# Reading a minibinder's interface with Plasmodium profilin

A tryptophan on a helix near the N terminus of Plasmodium profilin marks this binding site, beside a strand rich in glycine and alanine.

Target sequence: MAEEYSWDSYLNDRLLATNQVSGAGLASNGTKTTKTINEGQTILVVFNEGYAPDGVWLGGTKYQFINIERDLEFEGYNFDVATCAKLKGGLHLVKVPGGNILVVLYDEEKEQDRGNSKIAALTFAKELAESSQ

Starting minibinder, 63 residues: MRFEIFIVRNGKDGILVIRREGDVFFLSFEARDNGDVVRWYLVTRDLEDVQRFLNSVQYYLDQ

Folding the sequences together gives this model.
Amino acid sequence: MAEEYSWDSYLNDRLLATNQVSGAGLASNGTKTTKTINEGQTILVVFNEGYAPDGVWLGGTKYQFINIERDLEFEGYNFDVATCAKLKGGLHLVKVPGGNILVVLYDEEKEQDRGNSKIAALTFAKELAESSQ
Amino acid sequence: MRFEIFIVRNGKDGILVIRREGDVFFLSFEARDNGDVVRWYLVTRDLEDVQRFLNSVQYYLDQ
């Protein structure tokens, strides 16, 4: 067996390589949900509460909450998707199988946009869902 | 290029790995916190994303 195919290589090969996103990440923080304030909890609050009036904070950067789509159907699978924006960019958060959160960033200065980056995120999320069956 | 950083802070044990291959940064963070395990991955060509990931790790460890 060759070297094990890791999550970061998978994200690079299947998502970053589309050039529709400036960055891609995957996050798991166990099963615990709490009200303690931290950046990871602002993401959980978006999915639990359905809005984030104080924004979503990632790495010290505030992203303005735009919307959440629950049970969004994409090519035979359903996902919860939250979209947030900042000046000339933004991110999408997608709940994927296994209790993980997919994070996809887009940069308008690199000619990426909200729509194409969202499609790239959902396409990758579908690949994950297909692999988990 | 690869760097591994082991961190013990506020009851959490963690390992942060930073790799670079060409113009792409590969970052991972795994930590144990009171029986729960968190695992975060990021790939990016953008140093600002690297800084944001590192800030998120610091924020998590400080809680």

All structures and outcomes below were computed from a structural model, so they are plausible predictions that no measurement has verified.

The binder's fourth strand paired with the target strand, with Arg39, Tyr41 and Val43 making backbone hydrogen bonds to target Ser28, Leu26 and Ala24. Binder Arg19, Val24 and Phe26 met the target helix carrying Trp7, while the binder's own helix lay against the loop at target Gly59.

## 1. Tyr41Trp/Asp49Asn/Arg52Met

Tyr41Trp/Asp49Asn/Arg52Met was a far better predicted binder and became the best design so far. Trp41 kept the tyrosine's backbone bond and contact with target Trp7, and added packing against Leu26. On the binder helix, Asp49 had only grazed the target, whereas Asn49 hydrogen-bonded to its Ser22 and touched Leu105. Met52 exchanged the arginine's contact with target Gly59 for Leu58 and Leu105. Better coverage of these leucines probably helped, though no single edit can take the credit.

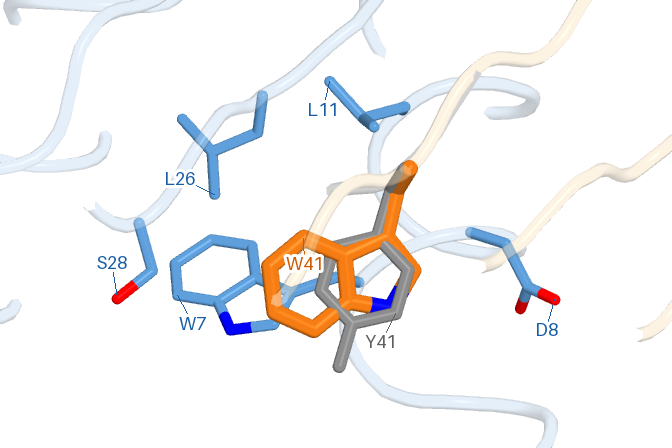
Binder Tyr41Trp, with the old side chain gray, the new one orange, and target residues including Trp7 and Leu26 blue. In every panel, a dashed line is a polar contact in that particular model; the description keeps to bonds found in a majority of the models.

## 2. Tyr59Gln

Tyr59Gln left the prediction essentially unchanged and was not kept. The tyrosine, on the binder helix, had rested on target Gly59 and Gly60, which glutamine only brushed. That ring contact apparently contributed little.

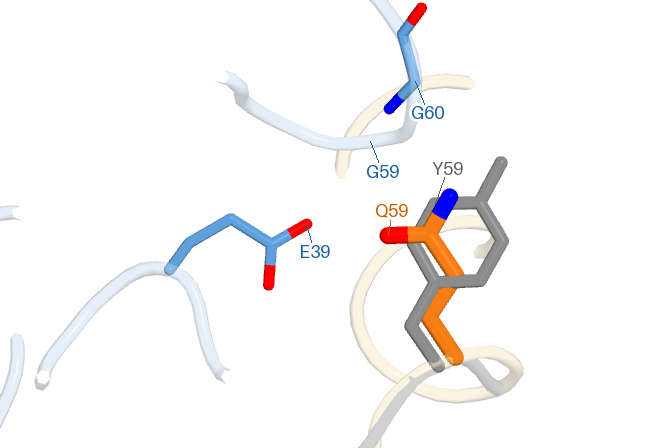
Binder Tyr59Gln beside target Glu39, Gly59 and Gly60.

## 3. Arg19Met/Phe26Tyr/Val38Phe

The calculation disfavored Arg19Met/Phe26Tyr/Val38Phe. On the second strand, Met19 gave up the arginine's salt bridge to target Asp8. One strand over, Tyr26 retained the ring's packing and added a hydrogen bond to target Asn12, while binder position 38 stayed marginal. The lost charge pair is a plausible cause, but it was not isolated, and binder Ser56 also lost its hydrogen bonds to the target.

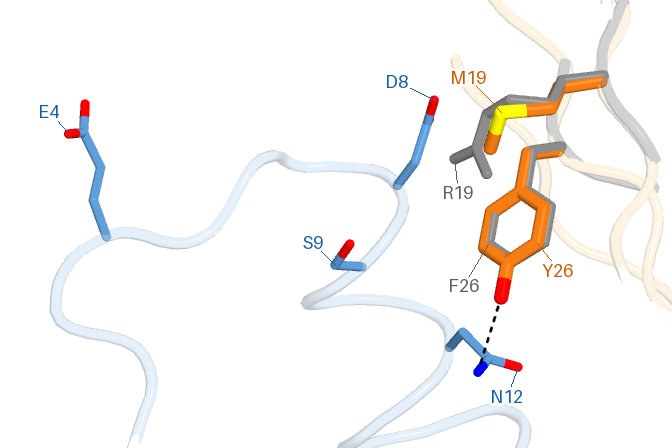
Binder Phe26Tyr and Arg19Met with target Asp8, Ser9 and Asn12.

## 4. Val43Tyr

Val43Tyr was a far poorer predicted binder. Valine had fitted between Ala24 on the target strand and Asp8, Leu11, Asn12 and Leu16 on the target helix. Tyrosine held the backbone bond but packed only against Asp8 and Leu11, suggesting that the niche was too small for its ring.

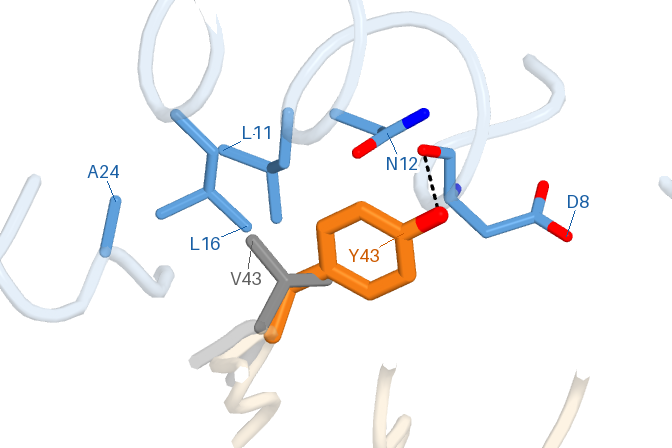
Binder Val43Tyr among target Asp8, Leu11, Asn12, Leu16 and Ala24.

## 5. Asn49Ile/Tyr60Phe/Gln63Arg

Asn49Ile/Tyr60Phe/Gln63Arg came out level with the best design so far and was set aside. Ile49 replaced the hydrogen bonds to target Ser22 with simple packing. Near the binder's end, previously unengaged positions approached the target, Phe60 meeting its Ile37 and Arg63 skimming its Asn38. Gains and losses may have cancelled.

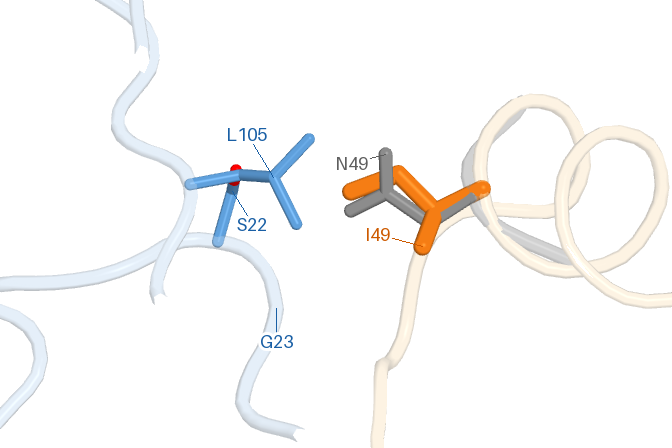
Binder Asn49Ile near target Ser22, Gly23 and Leu105.

## 6. Asp36Asn/Asn49Gln/Met52Glu

The candidate carrying Asp36Asn/Asn49Gln/Met52Glu was a poorer predicted binder. Asn36 largely let go of target Thr31 and Lys32, while Gln49 still hydrogen-bonded to target Ser22. Glu52 gained hydrogen bonds to target Thr61 and Tyr63 but lost Leu105, and binder Asp46 lost its salt bridge to target Lys110. A carboxylate against target Leu58 may have been costly, although the edits cannot be separated.

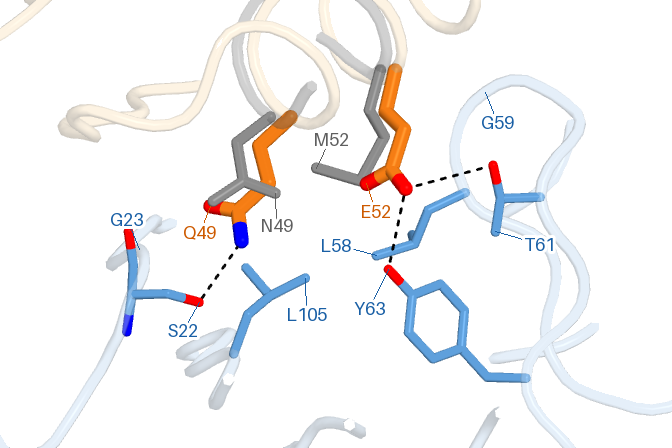
Binder Met52Glu and Asn49Gln with target Ser22, Leu58, Thr61, Tyr63 and Leu105.

## 7. Val38Thr

Val38Thr was neither favored nor disfavored, so valine stayed. At this fourth-strand position, both similarly shaped side chains scarcely reached target Ser28, and the new hydroxyl found no steady partner on the target.

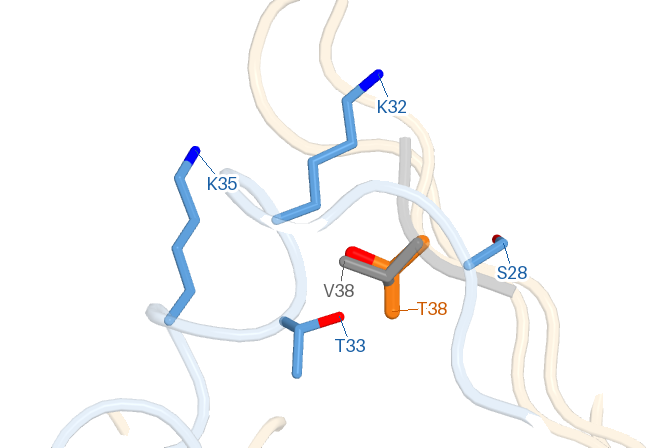
Binder Val38Thr near target Ser28, Lys32, Thr33 and Lys35.

## 8. Arg39Lys

Arg39Lys made no appreciable difference to the calculation and was not adopted. Either residue bonded to target Ser28 through the backbone, an interaction that should be indifferent to an exchange of long, basic side chains.

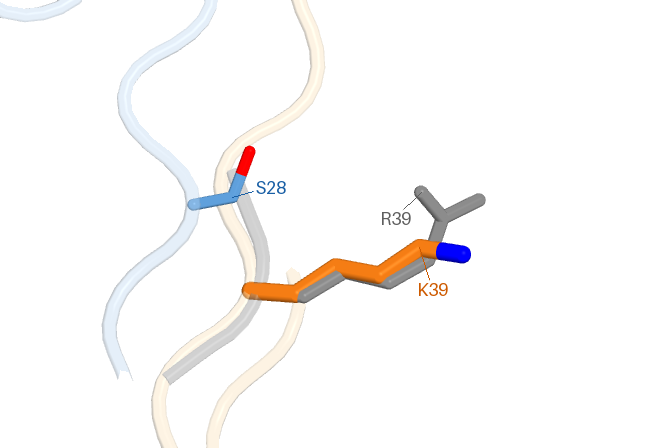
Binder Arg39Lys opposite target Ser28.

## 9. Leu42Phe

Leu42Phe was favored by the calculation and carried forward. From the fourth strand, leucine had covered target Gly23 and Ala24, and phenylalanine extended this to Gly25 and Leu105. Glycines leave a strand's backbone exposed, a surface that likely suited a flat ring. Elsewhere, binder Asn49 and Met52 ceded their packing against target Leu105, and binder Asp33 gained a salt bridge to target Lys35.

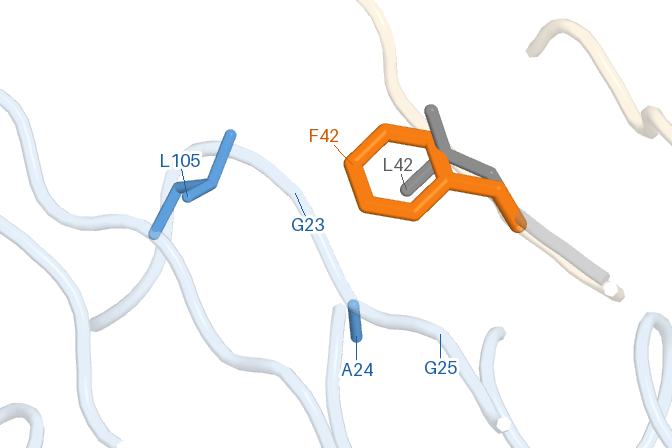
Binder Leu42Phe with target Gly23, Ala24, Gly25 and Leu105.

## 10. Phe6Pro

Phe6Pro gave a better predicted binder, now the best design so far. Neither residue at this first-strand position had a lasting contact with the target, so direct contacts do not explain the result. A subtle shift of the binder's sheet is possible, since its Asp36 gained a salt bridge to target Lys35 and its Val38 settled against target Asn29 and Lys35.

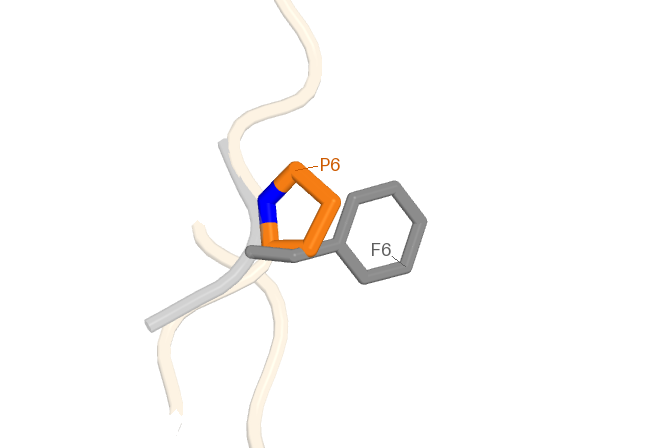
Binder Phe6Pro, with no target residue near enough to draw.

## 11. Asp33Glu/Asp46Phe/Gln63Arg

Asp33Glu/Asp46Phe/Gln63Arg was disfavored by the calculation. Glu33 preserved the salt bridge to target Lys35, and Arg63 added hydrogen bonds to the backbone of target Thr36 and Asn38. In the binder loop, Phe46 lay against target Ser22 and Lys110 but forfeited the aspartate's salt bridge to that lysine. That loss may have mattered, though binder Glu48 picked up the lysine and no edit was tested alone.

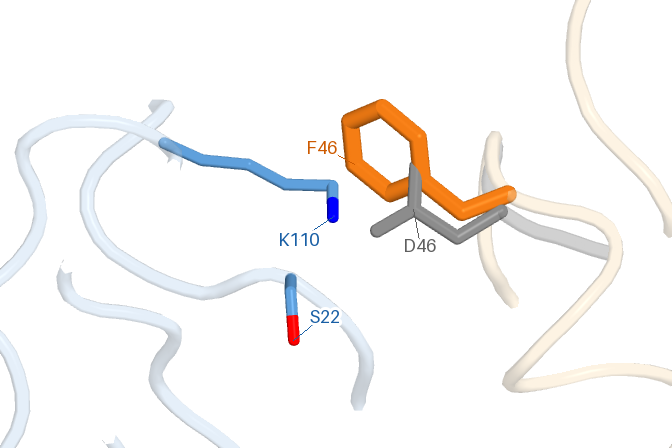
Binder Asp46Phe beside target Ser22 and Lys110.

## 12. Asp36Pro

With Asp36Pro, the candidate was a poorer predicted binder. Proline, early in the fourth strand, touched target Gly30 and Lys32 but could not replace the salt bridge to Lys35. Binder Val38 also lost its packing, so both the missing charge and a constrained backbone may have contributed.

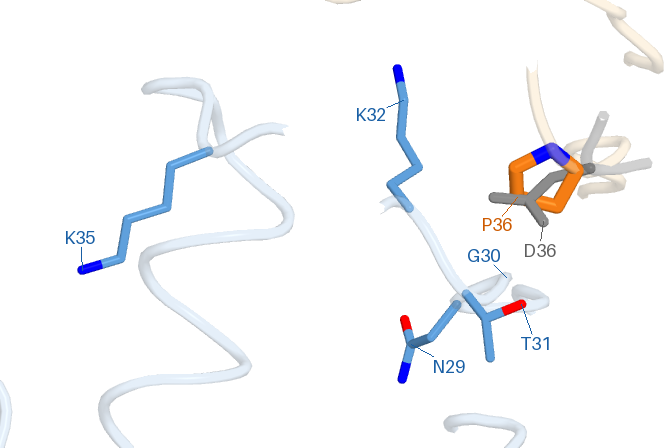
Binder Asp36Pro near target Gly30, Lys32 and Lys35.

## 13. Phe42Val

The calculation disfavored Phe42Val. Where the ring had spanned target Gly23, Ala24, Gly25 and Leu105, valine made only glancing contact with Ala24 and Gly25. Binder contacts with target Lys35 thinned too. Together with the leucine comparison, this suggested that the position needed reach and a broad face.

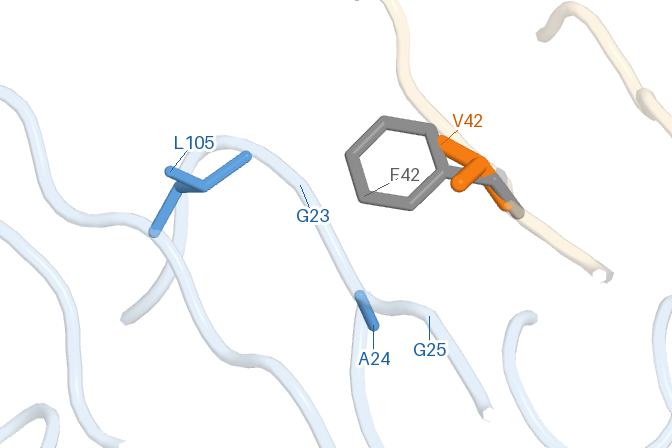
Binder Phe42Val with target Gly23, Ala24, Gly25 and Leu105.

## 14. Trp40Tyr

Trp40Tyr produced a poorer predicted binder. This fourth-strand tryptophan had covered target Gly25, Leu26, Ala27, Thr36, Ile37 and Val103, of which tyrosine retained only Ala27 and Ile37. A single ring was probably too small to bridge the patch.

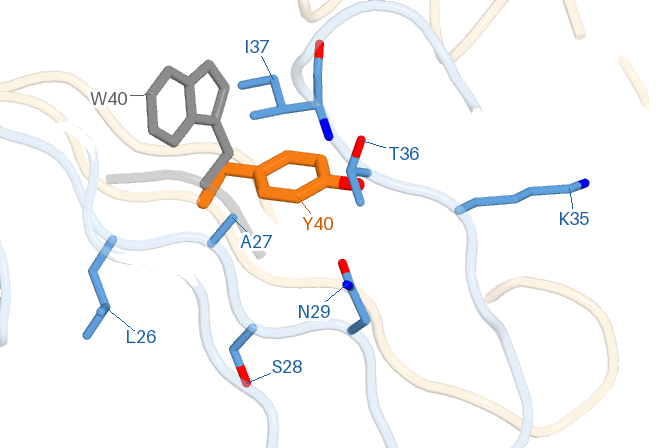
Binder Trp40Tyr beside target Leu26, Ala27, Thr36 and Ile37.

## 15. Tyr60Asp

Tyr60Asp was disfavored relative to the best design so far. Tyrosine, late in the binder helix, had leaned on target Lys35 and Thr36. Aspartate hardly reached them and formed no salt bridge with the lysine, so a complementary charge apparently could not substitute for packing.

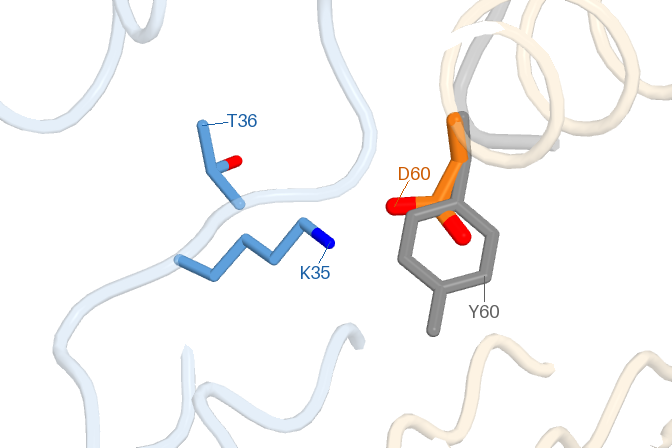
Binder Tyr60Asp near target Lys35 and Thr36.

## 16. Val37Thr

Val37Thr was about as good a predicted binder as the best design so far, which stayed in place. Both residues sat at the fringe of target Ser28, Asn29 and Gly30, presumably leaving this fourth-strand position little to gain or lose.

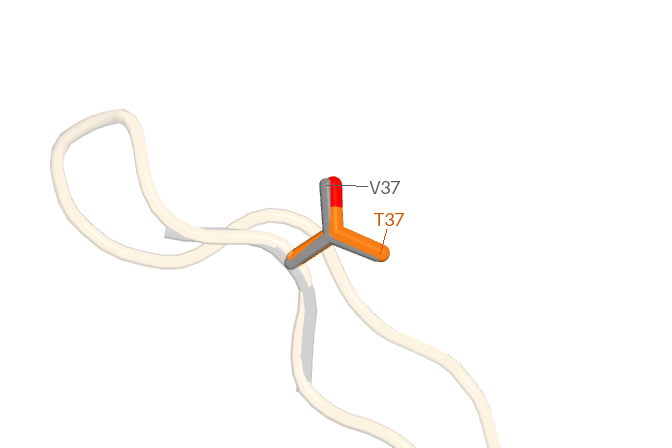
Binder Val37Thr, with no target residue within drawing distance.

## 17. Val43Trp

Val43Trp was a poorer predicted binder. Tryptophan kept the backbone bond to target Ala24, hydrogen-bonded to Asp8 and touched Leu11 and Gly25, but lost valine's packing against Asp8, Asn12, Leu16 and Ala24. As with tyrosine, the ring seemed too bulky for the niche.

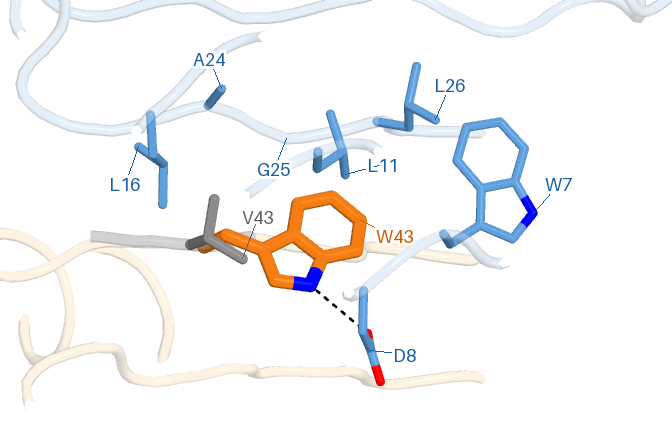
Binder Val43Trp among target Asp8, Leu11, Leu16, Ala24 and Gly25.

## The final design and what the target wants

The best design overall was candidate 10, a far better predicted binder than the start, with a confidently modelled interface. It carried Phe6Pro/Tyr41Trp/Leu42Phe/Asp49Asn/Arg52Met.

Final sequence: MRFEIPIVRNGKDGILVIRREGDVFFLSFEARDNGDVVRWWFVTRDLENVQMFLNSVQYYLDQ

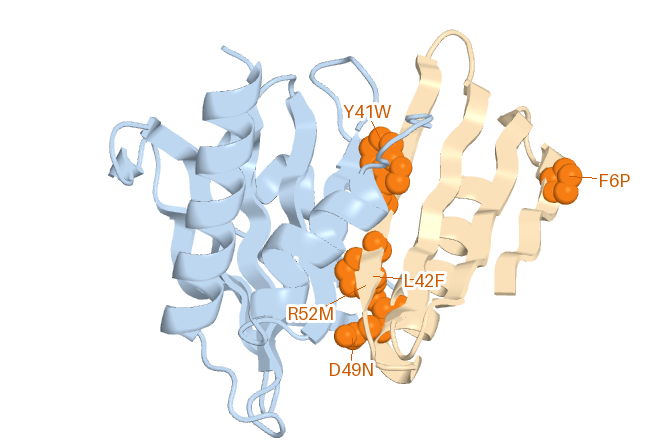
The final complex, with the target pale blue, the binder pale orange and side chains that differ from the start as orange spheres.

The predictions favored a binder strand paired along target Ala24 to Ser28, with side chains sized to the surface they met. That meant tryptophan at binder position 40 and phenylalanine at 42 over the target's small glycines and alanines, but a compact valine at 43 against its helix. Binder Trp41, Asn49 and Met52 were favored as a group, combining packing against target Trp7 and Leu58 with hydrogen bonds to Ser22.

Around this core, the calculation preferred a ring to aspartate at binder position 60 and, for unclear reasons, proline at 6. It also favored designs that kept charge pairs, binder Arg19 with target Asp8, Asp36 with Lys35, and Asp46 with Lys110, although only Asp36 was edited alone. Binder positions 37, 38, 39 and 59 tolerated the single edits tried. The clearest things to avoid, by these predictions, were large rings at 43, smaller side chains at 40 or 42, proline at 36 and aspartate at 60.